Designing a Minibinder for a Streptomyces DUF2283 Domain-Containing Protein

How can a small helical protein hold on to a surface that mixes positive charge, negative charge and bulky aromatic rings? That is the problem posed by this DUF2283 domain-containing protein from Streptomyces, whose strands and loops present arginines, aspartates and tryptophans. Charged side chains give up water on binding, so a binder generally has to offer them something in return.

Target sequence: MSMIKPIEVDWQQETGRLHIRYEHPDGRHTRTPAHRESVPARAVLDLDEDGRLLDADIKGLTPTVVRRLAPYSCSSVTENSGPGISLDADAAWLWLHLRKGPRDRQLRGDAHVLLDFRDGLLAEVTLTLHEARGRTAEMSG

Starting 79-residue binder: NKEEKIDKLERLYKKLNIQYDEDEELQDILDDYYYAMEERDYEEMEEAIEEFREEAEDLPEYAKKDVKEIRQLLAILQQ

Backbone model:
């Protein structure tokens, strides 16, 4: 199965705003209008020491959003998740894997999430993390 | 395949981490697990996941399965 690669990842720590844009699977520019879902959620963001986003985990998605994310479904994150985008429909949990690396910091909290779908596939994610609580990787070793 | 098992351990961690994201005591334990995983310290990971299981009083069945799978993978990685 083809991996879906993000073509833009922008994380703005000062505002708690994340924007991800994904490449269309066939590489073709489409004129199909995006369908947008707007939902409140809980989010966990893992960042590396350079402040780059490694992962975004989003939970508390509505049943409508879960149905639209059906192409990314797996029965378990360990059985059928590939790199990129995985949905655990029963947990209403969307995992966005963006890059590998050691985590330096984790931010979590309430978020507002915009999901734009084109041709039934996730094209853009815009997330605003409202009151992030940080956990740092700094540990005496 | 060692790297595949490590990837599975990371994914199981993320599942537990997001499910218990509002439980600060469990988050402290899961942080210990995570840092041990970064060091490939499988013994410390096993200690952390046992502490997680003990501290989480009434784990639902799916979480019990995830903890058991973590312990099985760690046993394989330690020989």
């Amino acid at each position: 199965m083809s991996m879906i690669k993000p073509i833009e990842v922008d994380w703005q720590q000062e505002t708690g705003r994340l924007h991800i844009r994904y490449e269309h699977p066939d590489g073709r520019h489409t004129r199909t209008p995006a369908h947008r879902e707007s939902v409140p959620a809980r989010a966990v963001l893992d960042l590396d020491e350079d402040g780059r986003l490694l992962d975004a985990d989003i939970k508390g998605l509505t049943p409508t959003v879960v149905r639209r994310l059906a192409p990314y479904s797996c029965s378990s994150v360990t059985e059928n998740s590939g790199p990129g985008i995985s949905l655990d429909a029963d947990a209403a949990w969307l995992w966005l894997h963006l890059r590998k690396g050691p985590r330096d910091r984790q931010l979590r909290g309430d978020a507002h999430v915009l999901l734009d779908f084109r041709d039934g596939l996730l094209a853009e994610v815009t997330l605003t993390l409202h009151e992030a609580r940080g956990r740092t990787a700094e540990m005496s070793g | 395949n060692k790297e595949e098992k490590i990837d599975k351990l990371e994914r199981l961690y993320k599942k537990l981490n997001i499910q218990y994201d509002e439980d600060e005591e469990l988050q402290d334990i899961l942080d210990d697990y995570y840092y041990a995983m970064e060091e490939r310290d499988y013994e410390e990971m096993e200690e952390a996941i046992e502490e997680f299981r003990e501290e989480a009083e009434d784990l639902p069945e799916y979480a019990k399965k995830d903890v058991k799978e973590i312990r099985q993978l760690l046993a394989i990685l330690q020989q």

All structures and outcomes here are model predictions, and none has been checked by experiment. Each trial mutates the template, meaning the best binder so far, and is compared with it.

1. What does Asn17 to Ser do in the binder's first helix? It makes no appreciable difference in silico, and the template stays. Asn17 only grazes the target's Val44 and Gln106, and serine is just as distant from Gln106 and Arg108. With so little contact, there seems to be little to lose.

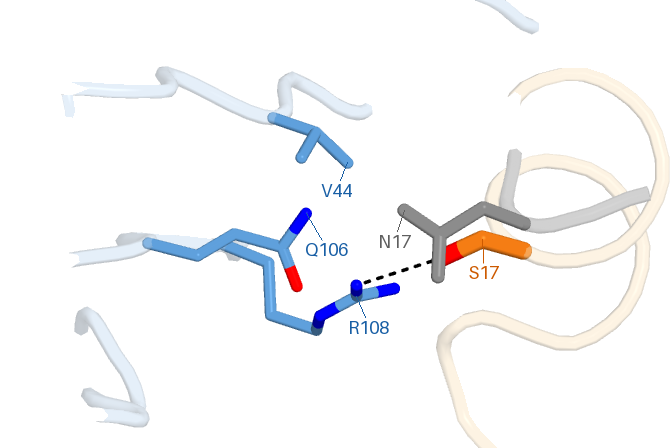
Asn17 to Ser near the target's Val44, Gln106 and Arg108, with the old side chain gray, the new one orange and target residues blue. Each close-up shows one of several predicted models, with close polar atoms joined by dashes; the discussion ignores those that don't recur across predictions.

2. How does Asp21 to Trp fare in the loop after the first helix? The calculation disfavors it, so it is dropped. Asp21 forms salt bridges with the target's Arg42 and Lys59. Tryptophan rests against Arg42, Arg108 and Gly109 and keeps a backbone hydrogen bond to Arg108, but cannot pair with a charge. The binder's Ile18 also loses its backbone hydrogen bond to Lys59. Extra surface apparently does not repay these polar losses.

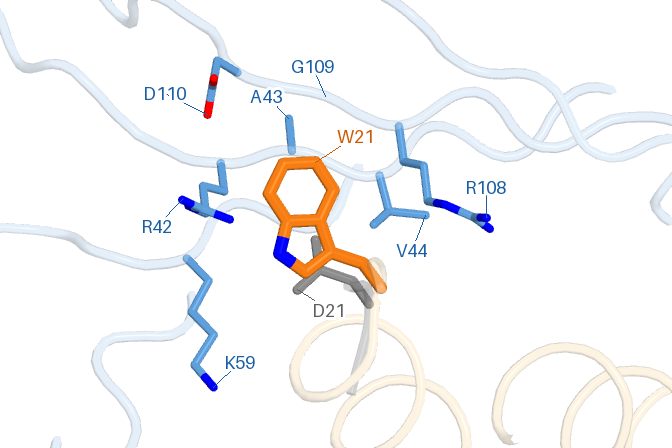
Asp21 to Trp, with the target's Arg42, Lys59, Arg108 and Gly109.

3. What follows from Tyr35 to Ile in the second helix? The mutation is predicted to be tolerated, without displacing the template. Tyrosine lies against the target's Ala137 and hydrogen-bonds to its backbone, whereas isoleucine touches Glu138 and Met139. The binder's Asn17 gains a hydrogen bond to Gln106. The tyrosine's bond to this loop looks replaceable.

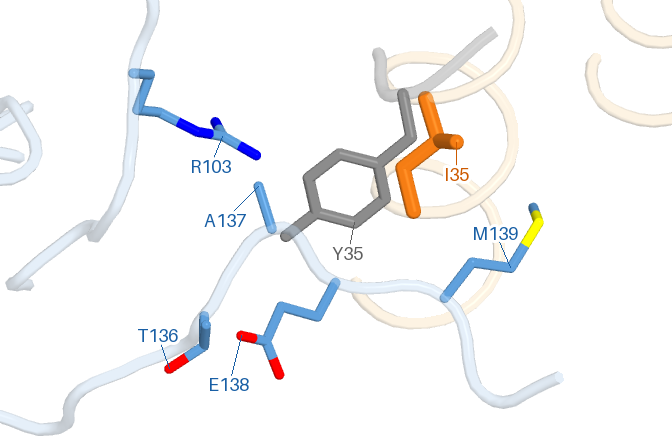
Tyr35 to Ile beside the target's Ala137, Glu138 and Met139.

4. What is the combined effect of Arg11 to Glu, Lys14 to Glu, Glu38 to Asp and Glu69 to Ser? The set is predicted to be severely damaging and is discarded. No reliable bound arrangement emerges. In the template, Arg11 touches the target's Val77, and Lys14 pairs with Asp46 and Asp55 while lying against Trp95. Glu38 and Glu69 hardly reach the target. Placing a negative charge opposite two aspartates is a plausible cause, although no mutation is isolated.

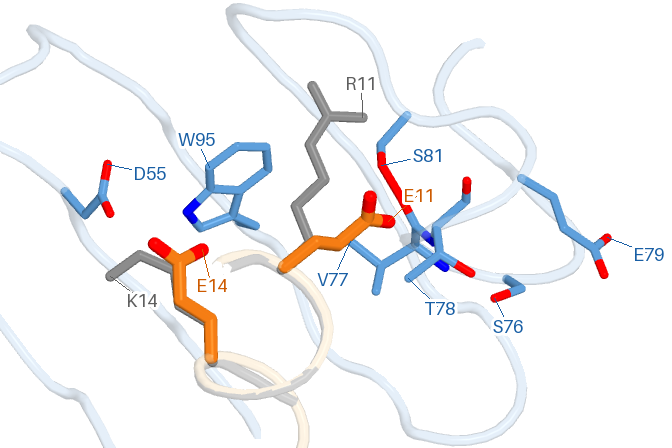
Arg11 to Glu and Lys14 to Glu, laid onto the earlier design's pose near the target's Asp55, Val77, Glu79 and Trp95.

5. How do Asn17 to Arg, Asp21 to Phe, Glu24 to Pro and Gln27 to Arg perform together? They underperform in silico and are not kept. Arg17 gains salt bridges to the target's Asp46 and Asp57 but approaches the like-charged Arg103. Phe21 trades its salt bridges for packing on Arg42, Val44 and Arg108. In the second helix, Pro24 gives up a salt bridge to Arg133, and Arg27 replaces a hydrogen bond to Arg108 with likely repulsion. Blame cannot be divided, but the set removes acids and adds bases beside a positive surface.

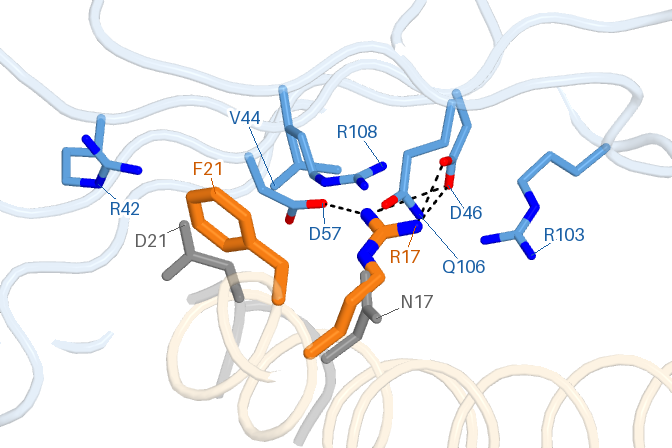
Asp21 to Phe and Asn17 to Arg, with the target's Arg42, Val44, Asp46, Asp57, Arg103 and Arg108.

6. What about Glu22 to Tyr, in the loop between the first two helices? This mutation is disfavored by the calculation, leaving the template in place. Glutamate packs against the target's Arg42, while tyrosine scarcely reaches it. The rigid ring may fit here less well than a slender, flexible side chain.

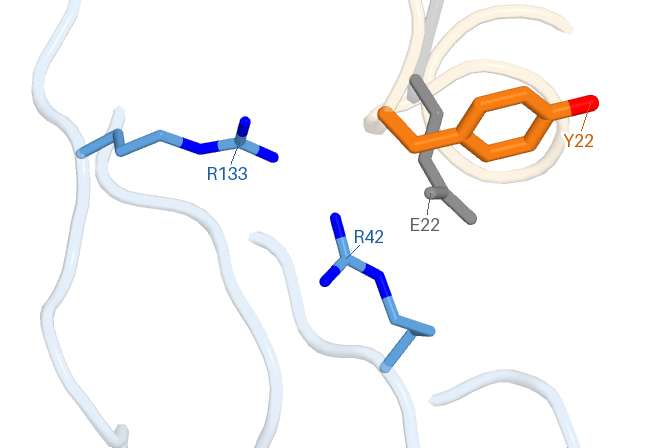
Glu22 to Tyr near the target's Arg42 and Arg133.

7. What does Tyr34 to Ser do in the second helix? The calculation is largely indifferent, and the template is unchanged. Tyrosine packs on the target's Arg103 and hydrogen-bonds to its backbone, and serine keeps only a faint contact. Elsewhere, the binder's Asp7 gains a hydrogen bond to Asn80, while its Glu10 nears the like-charged Glu79. Either the tyrosine contributes little or other shifts offset its loss.

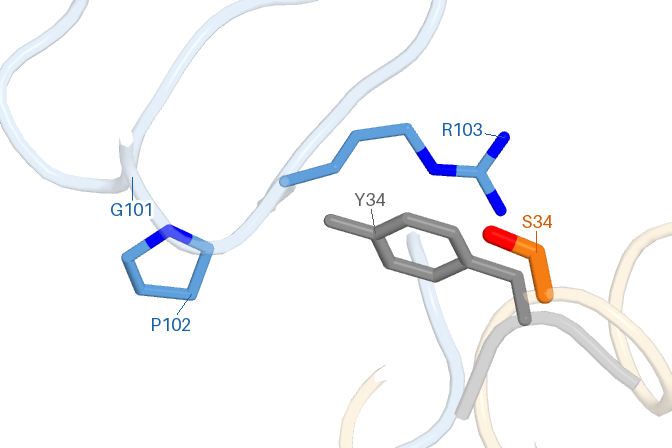
Tyr34 to Ser beside the target's Gly101, Pro102 and Arg103.

8. What comes of combining Tyr13 to Thr, Lys15 to Tyr, Asp31 to Gln and Tyr35 to Leu? The variant underperforms badly in silico and is rejected. Its position on the target is too uncertain to read new contacts from. In the template, Tyr13 hydrogen-bonds to the target's Arg103, Lys15 lies against Trp93, Asp31 pairs with Arg103 and Arg135, and Tyr35 meets Ala137. Removing two partners of Arg103 at once could be costly, but any of the four mutations may contribute.

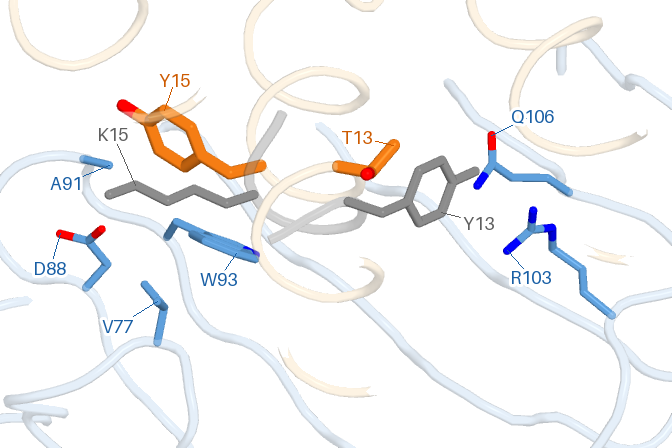
Lys15 to Tyr and Tyr13 to Thr, with the target's Asp88, Trp93, Arg103 and Gln106.

9. How does Arg11 to Lys fare in the first helix? It is predicted to be tolerated, with no gain that would change the template. Arginine touches the target's Val77, while lysine hydrogen-bonds to Ser86 and lies against Trp95. Both are long and positive, which may be why one can stand in for the other.

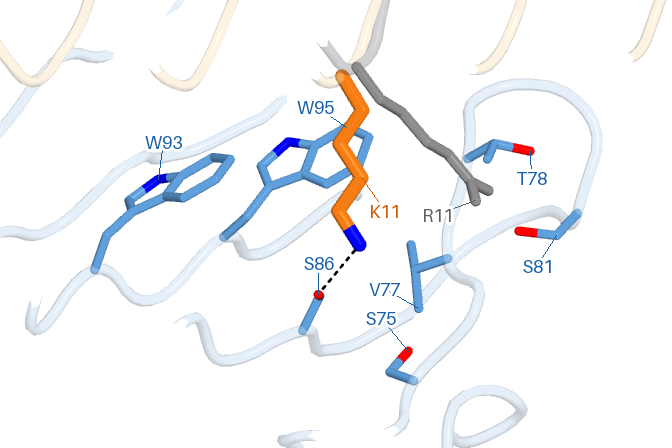
Arg11 to Lys near the target's Val77, Ser86 and Trp95.

10. What is the effect of Glu24 to Asp in the second helix? The two acids perform about equally in silico, so the template stands. Glutamate pairs with the target's Arg133, and the shorter aspartate pairs with both Arg108 and Arg133. An additional salt bridge need not bring a benefit, perhaps because exposed charges are already well served by water.

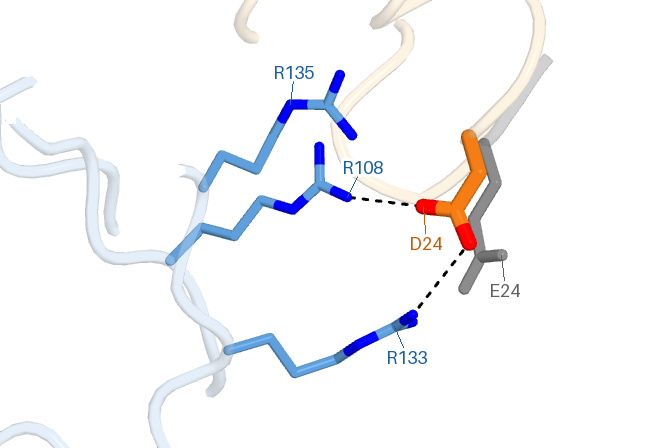
Glu24 to Asp among the target's Arg108, Arg133 and Arg135.

11. What does Lys14 to Arg do in the first helix? It is strongly favored by the calculation and becomes the template. Lysine pairs with the target's Asp46 and Asp55 and touches Trp95. Arginine keeps these partners, adds a salt bridge to Asp57, and packs against Asp55 and Trp93 too. Its broad, flat guanidinium group can donate hydrogen bonds in several directions, which probably suits clustered acids bordered by aromatic rings. The binder's Arg11 also gains a hydrogen bond to Ser86, though its Tyr34 loses the one to Arg103.

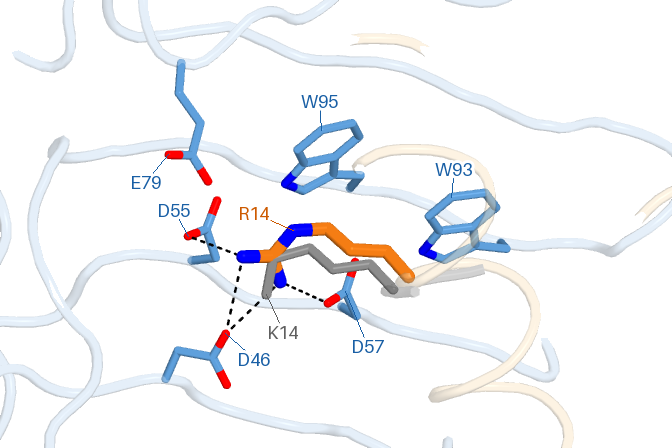
Lys14 to Arg, with the target's Asp46, Asp55, Asp57, Trp93 and Trp95.

12. What happens with Tyr42 to Phe in the binder's third helix? The calculation treats it as neutral, and it is not adopted. Neither ring makes lasting contact with the target, so removing the hydroxyl has no evident bearing on the interface.

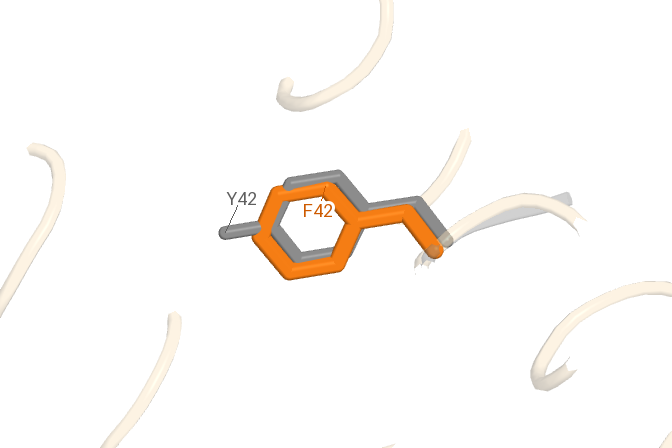
Tyr42 to Phe, with no target residue close enough to draw.

13. How does Ile18 to Ala perform in the first helix? It is predicted to be highly damaging, and isoleucine stays. Ile18 fits against the target's Val44, Asp57, Lys59 and Trp93, with a backbone hydrogen bond to Lys59. Alanine retains only the contact with Asp57. New polar contacts elsewhere, including a salt bridge from the binder's Glu22 to Arg42, do not rescue it. This spot appears to need nonpolar bulk.

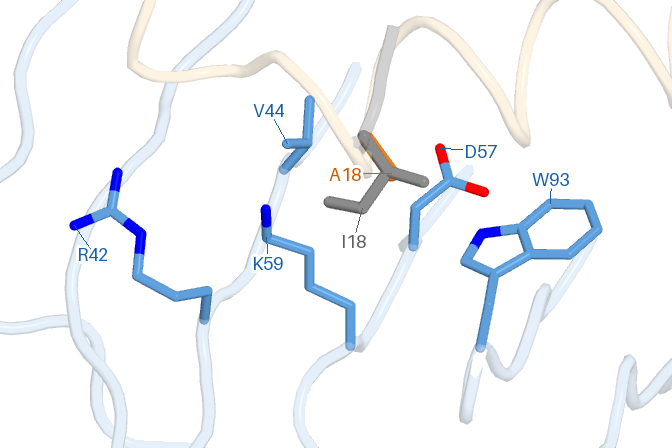
Ile18 to Ala, with the target's Val44, Asp57, Lys59 and Trp93.

14. What results from Lys15 to Asp in the same helix? The calculation strongly disfavors it, so lysine remains. In the current template, Lys15 forms a salt bridge with the target's Asp88 and lies against Trp93. Aspartate still touches the ring but loses the bridge. The reversed charge is the likely problem, and aspartate's poorer fit to helices may add to it.

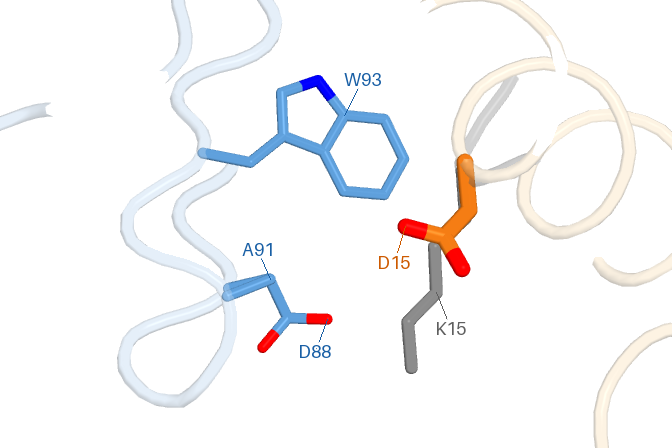
Lys15 to Asp near the target's Asp88, Ala91 and Trp93.

15. What about Tyr35 to Gln in the second helix? The mutation is predicted to be tolerated, and the template carries on. Here Tyr35 only brushes the target's Arg103, and glutamine has no persistent contact. Together with the isoleucine result, this suggests an undemanding position.

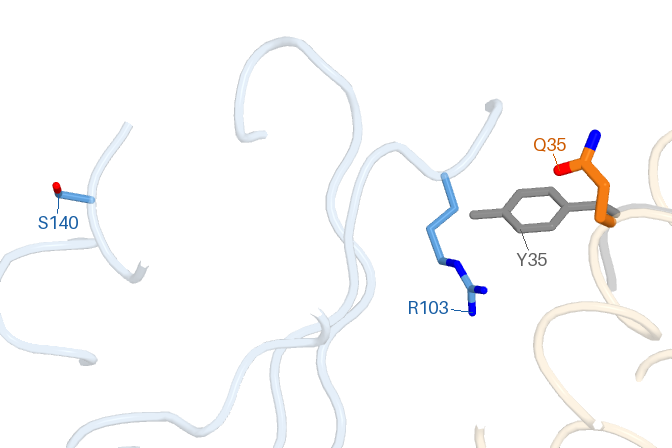
Tyr35 to Gln near the target's Arg103 and Ser140.

16. What is the joint effect of Asn1 to Ser, Glu10 to Asn, Glu38 to Arg and Tyr62 to His? The set is predicted to be advantageous, and all four enter the template. In the first helix, Glu10 lies against the target's Trp95 and near the like-charged Glu79, while neutral asparagine only skims both. In the second, Arg38 packs on Pro102, which glutamate hardly reached, and the binder's Tyr34 regains its hydrogen bond to the backbone of Arg103. Positions 1 and 62 stay clear of the target. Reduced repulsion and added packing could both help, but no single mutation can be credited.

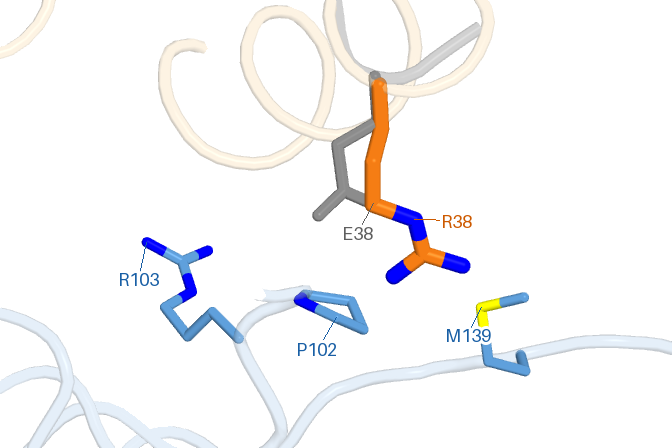
Glu38 to Arg beside the target's Pro102, Arg103 and Met139.

17. How does Glu22 to Gln fare in the loop? It performs much like the template in silico and is not carried forward. Both side chains pack against the target's Arg42, and the binder's Asp21 gains a backbone hydrogen bond to Arg108. Since glutamine is accepted and tyrosine was not, shape seems to matter more than charge here.

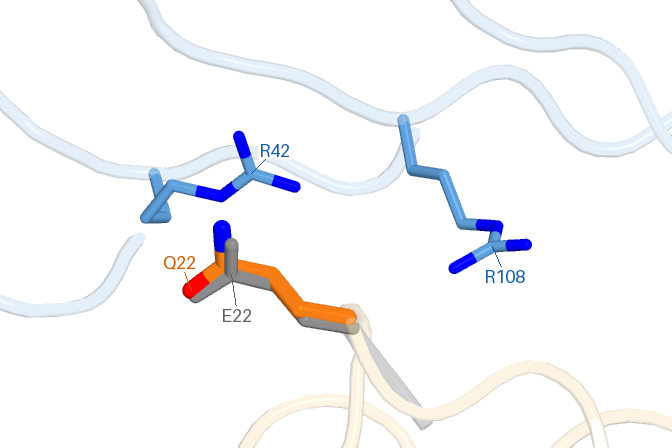
Glu22 to Gln, with the target's Arg42 and Arg108.

The best design is the template from trial 16, carrying Lys14 to Arg along with Asn1 to Ser, Glu10 to Asn, Glu38 to Arg and Tyr62 to His. It far outperforms the starting binder in silico, and its interface is modelled with confidence.

Final binder sequence: SKEEKIDKLNRLYRKLNIQYDEDEELQDILDDYYYAMRERDYEEMEEAIEEFREEAEDLPEHAKKDVKEIRQLLAILQQ

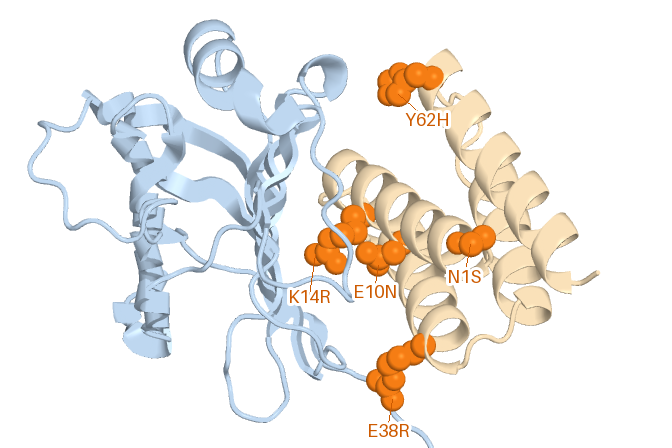
The whole final complex, with the target pale blue, the binder pale orange and side chains that differ from the start as orange spheres.

What does this target want from a binder? The predictions favor a first helix with arginine at position 14 for the target's Asp46, Asp55 and Asp57, a positive side chain at 15 for Asp88 and Trp93, and a bulky nonpolar one such as isoleucine at 18, between Val44 and Trp93. In the following loop, they favor aspartate at binder position 21 for the target's Arg42 and Lys59, and glutamate or glutamine at 22.

On the second helix, the favored design presents acids at 24, 28 and 31 and glutamine at 27 to the target's arginines, though none of these is shown individually to be essential. Binder positions 17, 34 and 35 accept the single substitutions tried, and 11 takes arginine or lysine. The predictions argue against shrinking Ile18, placing an acid at 15, or putting aromatic rings at 21 or 22. Less certainly, because the evidence comes from combined mutations, they also discourage acids at 10 and 14 and added positive charge facing the target's arginines.